The target is a DUF4325 domain-containing protein from Bacillaceae.

Target sequence: MERVFVKDIINSKIAVSPEKGELLYRYLENAIHKRKKTTLSFLDVNDTTTAFLNKAIGNLYNHFSSDVLNQTLTIADMDNLDKYLLSKVITRAKLDIKTNENLTKNIDEVFENE

Starting minibinder: SAQRAAEDDYEIVEIVKNFLRQIRNAKREGGPGAAQQIADVKEEMRLKIQRHAQRSSNTALVKRLWDTFNAA

Modelled complex:
């Protein structure tokens, strides 16, 4: 298990922009592909927004199952407001996946040749 | 520190400006879901202002943030 810090990955204590969210997303995507169990710490992060959290963490649900994410990723050191915001981001990401499953199925039918 | 406090103040102002833009765009676009989108953005804005108010000594900015929120 490796403990990594959001502030170090994005080189900032301010986790608000989608651009910095993309930096965190790419780090996490690589770690999860390698099945590297990761504790992601928000220690010393001064502020975050749903814009950042959607890009960095919500977007993982487009590419990995909840089971894989639960096995490989743990979130730590968030204050209560940020935990609340993250819970909303994850809930919406899961709902959007269910809505998009019908769209994804239709797209897959178009590209059945792989 | 005074520098940290000034950075925090600048950052909350930029965040609130972004929320206001989101609200304005949702009002202009309209359509189904616009009211819920506006409500969601307003709630996030309220929570951010509330947290900043709890830890900031800049009472003039805090008052302006709340006036902005109430007018949104």
């Amino acid at each position: 298990m490796e403990r990594v810090f959001v502030k170090d990955i994005i080189n900032s204590k301010i986790a608000v922009s989608p651009e910095k969210g993309e930096l965190l997303y790419r780090y996490l995507e690589n770690a999860i592909h390698k099945r590297k169990k990761t504790t992601l710490s928000f220690l010393d992060v001064n502020d975050t927004t749903t814009a950042f959290l959607n890009k960095a963490i919500g977007n993982l649900y487009n590419h990995f199952s909840s089971d894989v994410l639960n096995q490989t990723l743990t979130i730590a050191d968030m204050d209560n407001l940020d935990k609340y915001l993250l819970s909303k981001v994850i809930t919406r990401a899961k709902l959007d996946i269910k809505t998009n499953e019908n769209l994804t199925k239709n797209i897959d039918e178009v590209f059945e040749n792989e | 520190s005074a520098q940290r406090a000034a950075e925090d103040d600048y950052e909350i102002v930029e965040i609130v400006k972004n929320f206001l833009r989101q609200i304005r765009n949702a009002k202009r676009e309209g359509g189904p879901g616009a009211a819920q989108q506006i409500a969601d953005v307003k709630e996030e804005m309220r929570l951010k202002i509330q947290r900043h108010a709890q830890r900031s000594s800049n009472t003039a900015l805090v008052k302006r943030l709340w006036d902005t929120f109430n007018a949104a």

All structures and binding changes described here are computational predictions, with no measurement to confirm them.

Round 1 tests K48N on the binder's second helix, where the lysine forms a salt bridge with target D47 and a hydrogen bond to the backbone of target T48. The mutation is predicted to destabilize the complex, so the starting design remains the reference, the best design so far. No reliable pose emerges, but a short, neutral asparagine probably lacks the reach and charge this site calls for.

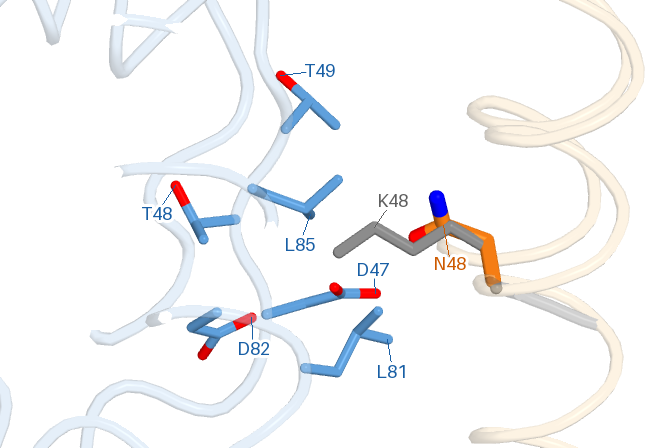
K48N laid onto the reference pose, with the old side chain gray, the new one orange and target residues, including D47, T48 and D82, blue. The close-ups each come from a single predicted structure, whose polar contacts are dashed; some don't hold up in repeat predictions, and the text doesn't count them.

Round 2 moves to the first helix with I15V. The isoleucine rests against target V16, D47 and T49. The variant is inferior by the score, and its placement is uncertain. Valine may give up some packing while offering no new interaction in return.

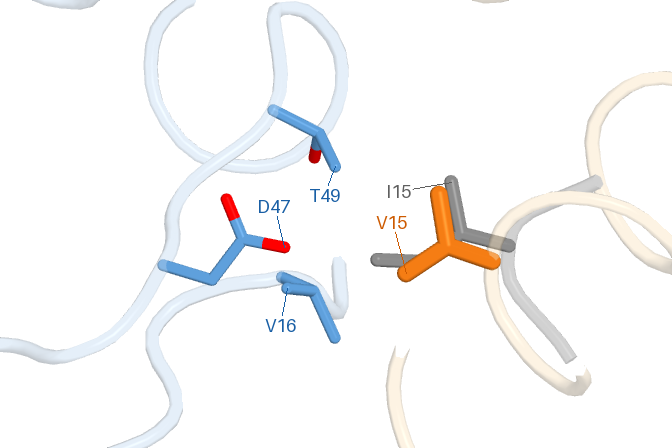
I15V beside target V16, D47 and T49.

In round 3, I15E replaces the same isoleucine with an acid. This is predicted to destabilize the complex and yields no dependable pose. A plausible cause is the negative charge it would bring close to target D47.

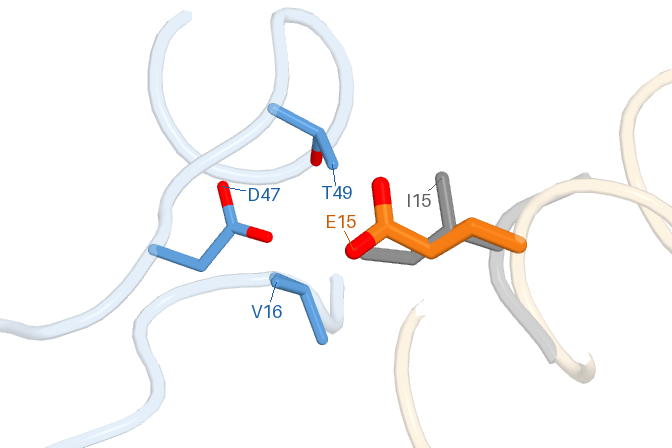
I15E laid onto the reference pose, with target V16, D47 and T49.

Round 4 tries E14Y, changing a first-helix glutamate that has no lasting contact with the target. The variant is superior by the score and becomes the reference. The tyrosine packs against target V16, suggesting that its ring makes use of hydrophobic surface the glutamate left idle. Binder R4 also no longer sits near the like charge of target K13.

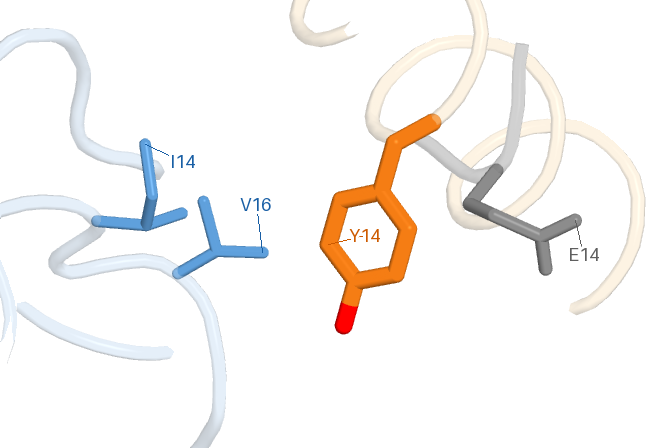
E14Y with target I14 and V16.

Round 5 introduces R51P in the second helix. This arginine forms salt bridges with target D47, D79 and D82 and lies against D79 and L81. Proline is predicted to destabilize the complex severely, and no convincing pose is found. It cannot pair with the acids, and it probably distorts the helix as well.

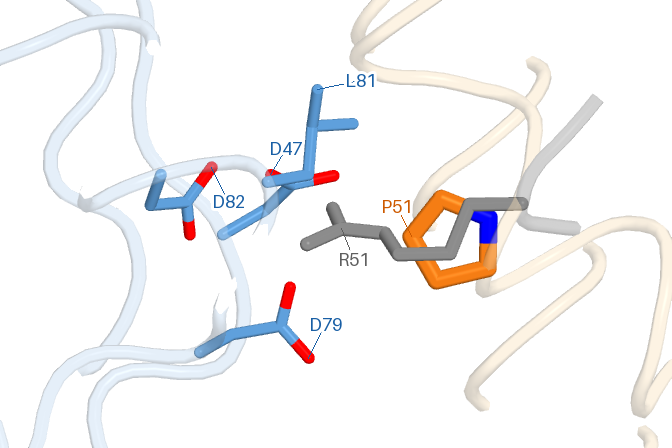
R51P laid onto the reference pose, with target D47, D79, L81 and D82.

A turn further along, binder R55 makes a salt bridge with target D79, and round 6 tests R55K. The result is far inferior by the score, with no trustworthy pose to inspect. Since lysine keeps the positive charge, arginine's longer reach or its broad hydrogen-bonding tip may be what matters.

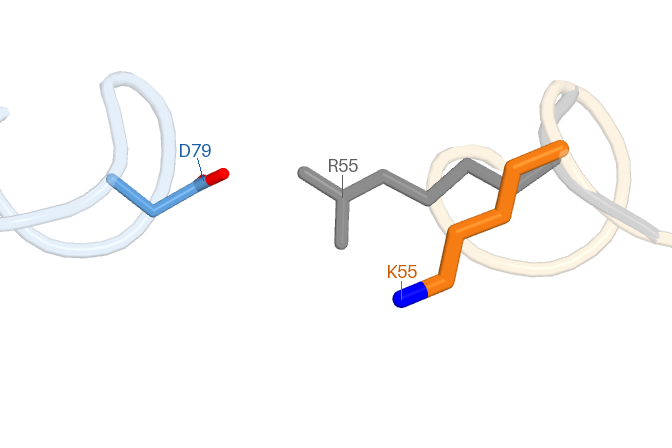
R55K laid onto the reference pose, with target D79.

Round 7 brings E44T to the second helix. The glutamate hydrogen-bonds to the side chain and backbone of target T50 and touches L85. The score is essentially unchanged, and the reference stands. The binder adopts a different pose, in which the threonine has no consistent partner. The contacts do not explain why losing those bonds costs so little.

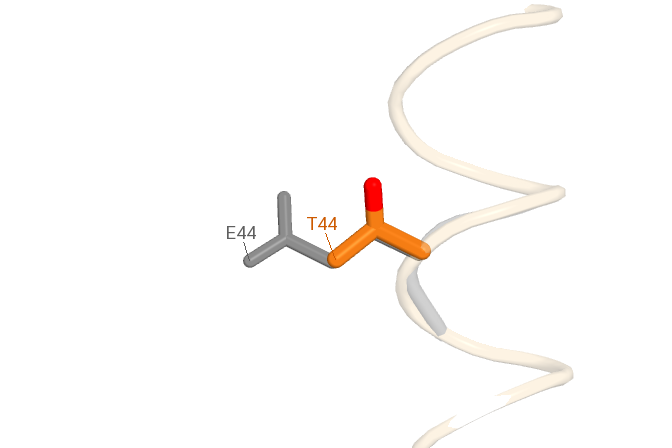
E44T, with the old binder laid onto the new pose and no target residue near enough to draw.

Round 8 returns to the arginine that pairs with target D79, this time with R55G. A large destabilization of the complex is predicted, and the binder cannot be placed with confidence. Glycine has no side chain to make the salt bridge, and its flexibility may also loosen the helix.

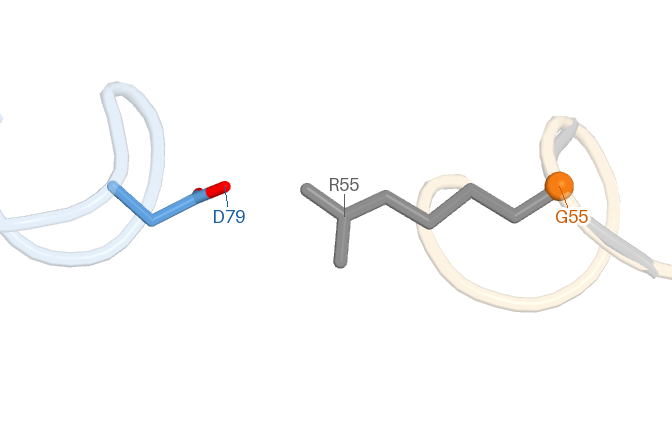
R55G laid onto the reference pose, with target D79.

Round 9 tests K48Y. In the current reference, the lysine bridges target D47 and D82, bonds to the T48 backbone and leans on L81. Tyrosine is inferior by the score. The binder sits differently and the ring finds no steady contact. Together with K48N, this suggests that the acidic site prefers a long, positive side chain.

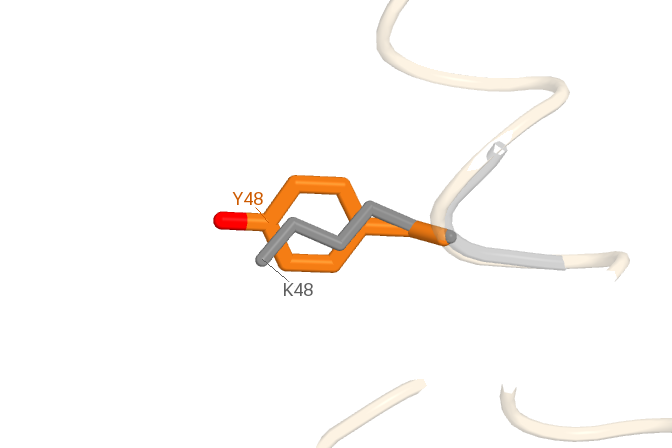
K48Y, with the old binder laid onto the new pose and no target residue in drawing range.

In round 10, E44I puts a hydrophobic residue in place of the glutamate that meets target T50 and L85. Predicted stability stays about level, so the mutation is not kept. As with threonine, the pose changes and the new side chain has no regular target contact. The glutamate seems replaceable as far as the score goes, though it may help set the binder's orientation.

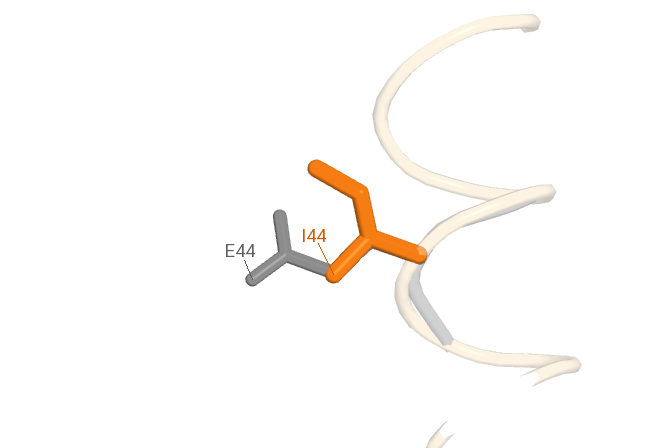
E44I, with the old binder laid onto the new pose and no target residue close enough to show.

Round 11 tries E11A on the first helix, where the glutamate lies against target I14 and N46 and hydrogen-bonds to the latter. The mutation is predicted to stabilize the complex greatly and joins E14Y in the reference. Alanine keeps the contact with target I14, while binder Y10 now reaches that residue too and binder I15 regains target T49. A small, helix-friendly side chain may let the helix settle more snugly, outweighing the lost hydrogen bond.

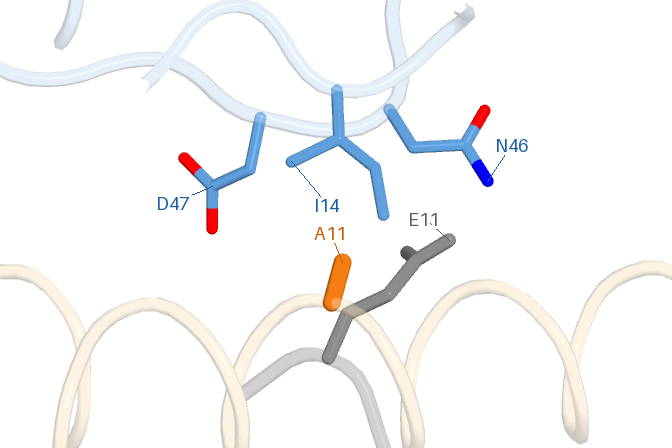
E11A with target I14, N46 and D47.

Round 12 makes the mutation N18F, at a first-helix asparagine that touches only target V16. By the score this variant is superior, and it is carried forward. The phenylalanine spreads across target V16, P18, T49 and A51. That patch is largely nonpolar, so burying it under a ring is the likely benefit.

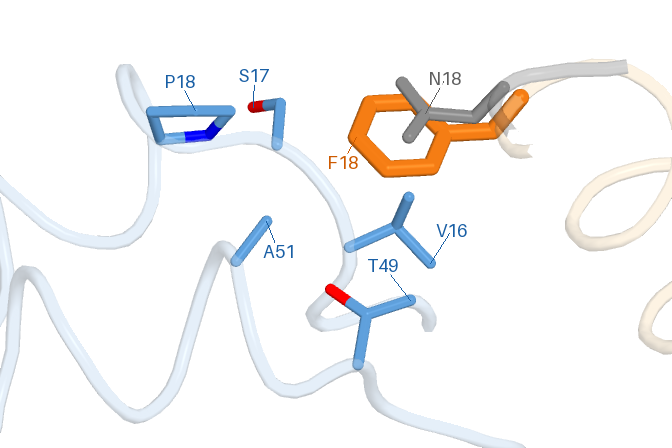
N18F with target V16, S17, P18, T49 and A51.

Round 13 tests R51Y, replacing the arginine held by target D47, D79 and D82. The variant is far inferior by the score. Tyrosine still packs against target D79 and L81 but makes no salt bridges, and the pose shifts. Binder Y10, L47 and R55 lose their respective contacts with target I14, L81 and D79. Packing alone apparently cannot stand in for the charge here.

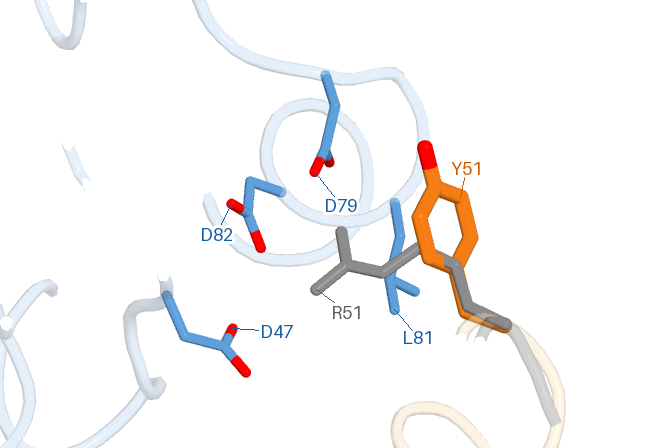
R51Y with target D47, D79, L81 and D82.

In round 14, K27R alters a first-helix lysine with no steady target contact. The score hardly moves, and the reference is retained. Arginine finds no partner either, as expected for a position outside the interface.

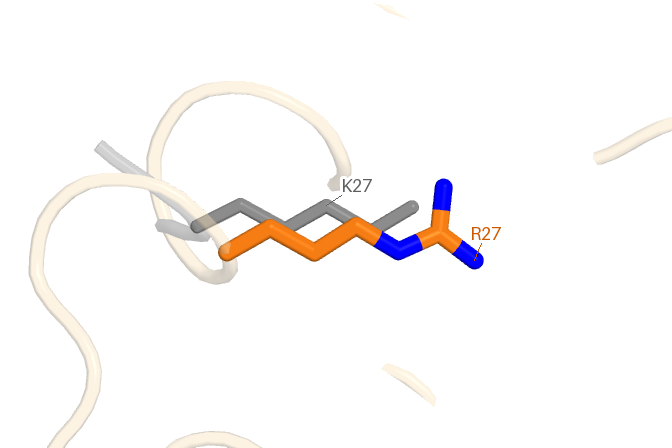
K27R, with no target residue near enough to draw.

Round 15 tries E7A, early in the first helix, where the glutamate only grazes target K13 and N46. The mutation is predicted to be neutral and is not adopted. Alanine still brushes N46, and the faint contact with K13 was probably worth little.

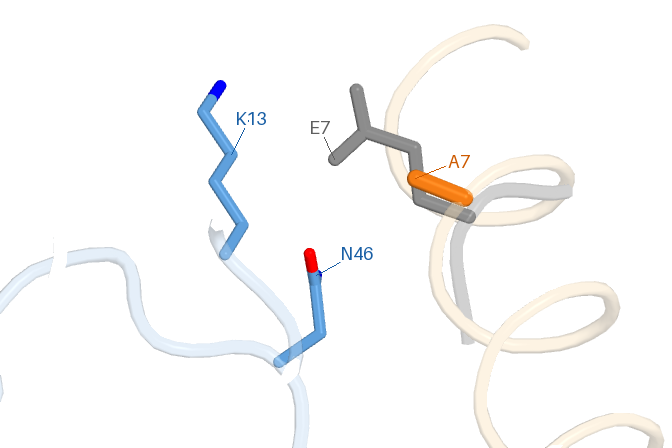
E7A with target K13 and N46.

Round 16 tests R4S near the binder's N-terminus, where the arginine makes glancing contact with target N46. Predicted stability is much the same, leaving the reference in place. Serine has no persistent contact, which suggests that this position contributes little.

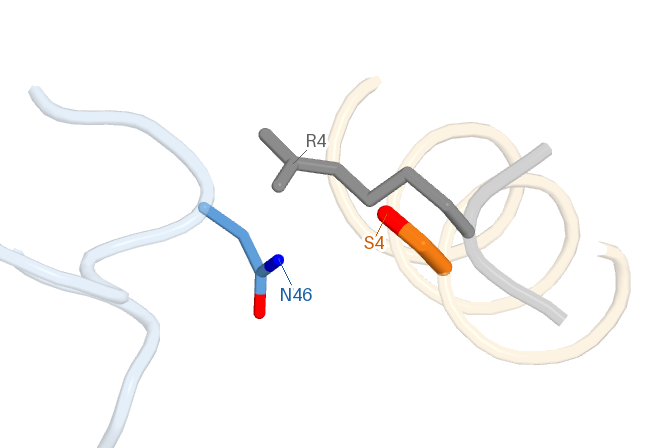
R4S with target N46.

Round 17 introduces L47W at a second-helix leucine that rests on target L81. Tryptophan is predicted to destabilize the complex sharply. The binder takes a different pose, with the new ring making no stable target contact. It is probably too bulky for the space leucine fills.

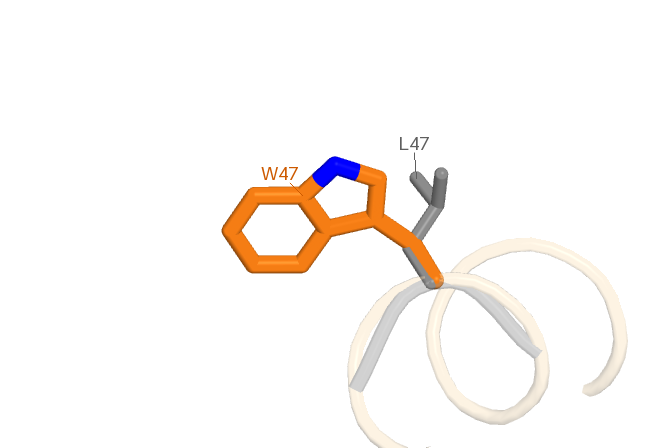
L47W, with the old binder laid onto the new pose and no target residue in drawing range.

Round 18 tries I15T, revisiting the isoleucine that lies against target V16, D47 and T49. The variant is superior by the score and becomes the reference. Threonine both touches and hydrogen-bonds to target D47, and binder E44 picks up packing against target L85. Valine is similar in size but lacks the hydroxyl, so the hydrogen bond is a likely source of the gain, although valine was tested in an earlier background.

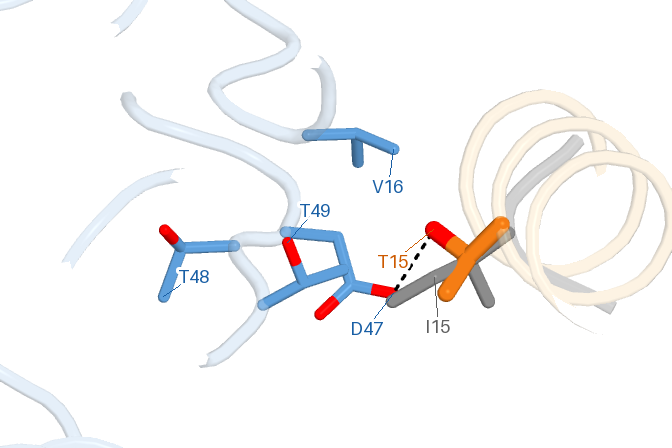
I15T with target V16, D47, T48 and T49.

In round 19, R51M swaps the arginine that engages target D47, D79, L81 and D82 for a long, uncharged side chain. The prediction is a large destabilization of the complex. The pose changes and methionine keeps no steady hold on the target. As with proline and tyrosine, the missing salt bridges are the probable cause.

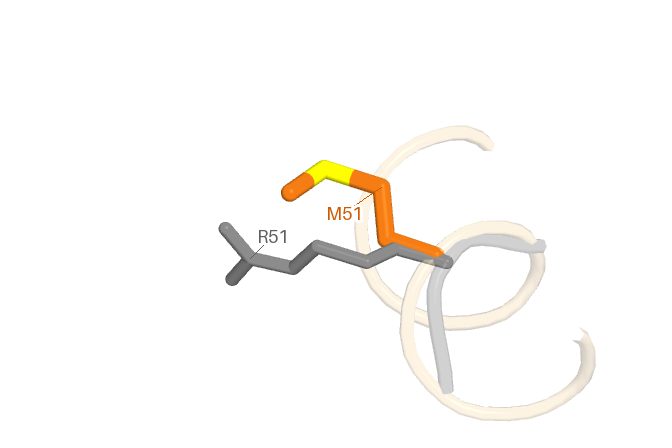
R51M, with the old binder laid onto the new pose and no target residue close enough to show.

The best design is the round 18 reference, E11A+E14Y+I15T+N18F. It is far superior to the start by the score, and its interface is predicted with confidence.

Final sequence: SAQRAAEDDYAIVYTVKFFLRQIRNAKREGGPGAAQQIADVKEEMRLKIQRHAQRSSNTALVKRLWDTFNAA

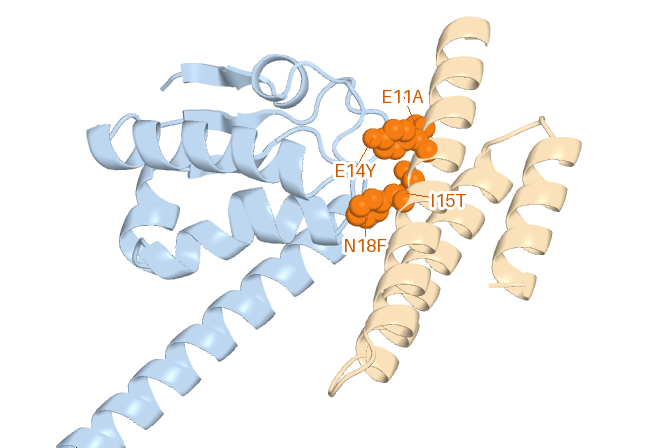
The whole final complex, with the target pale blue, the binder pale orange and the side chains of E11A+E14Y+I15T+N18F as orange spheres.

The predictions favor a binder that brings different chemistry on each helix. On the first, they favor aromatic rings at positions 14 and 18 to cover the surface formed by target I14, V16, P18, T49 and A51, with binder Y10 and F19 packing alongside. Position 11 does well with a small alanine. Position 15 prefers threonine, a compact hydrogen-bond donor for target D47, while valine and glutamate are disfavored.

On the second helix, the predictions favor long, positive side chains facing target D47, D79 and D82: lysine at 48 and arginines at 51 and 55, with a leucine at 47 against target L81. Binder positions 4, 7, 27 and 44 tolerate the mutations tried, although those at 44 change the pose. The things to avoid are removing the charge at 48, 51 or 55, exchanging R55 even for lysine, and crowding position 47 with a ring as large as tryptophan.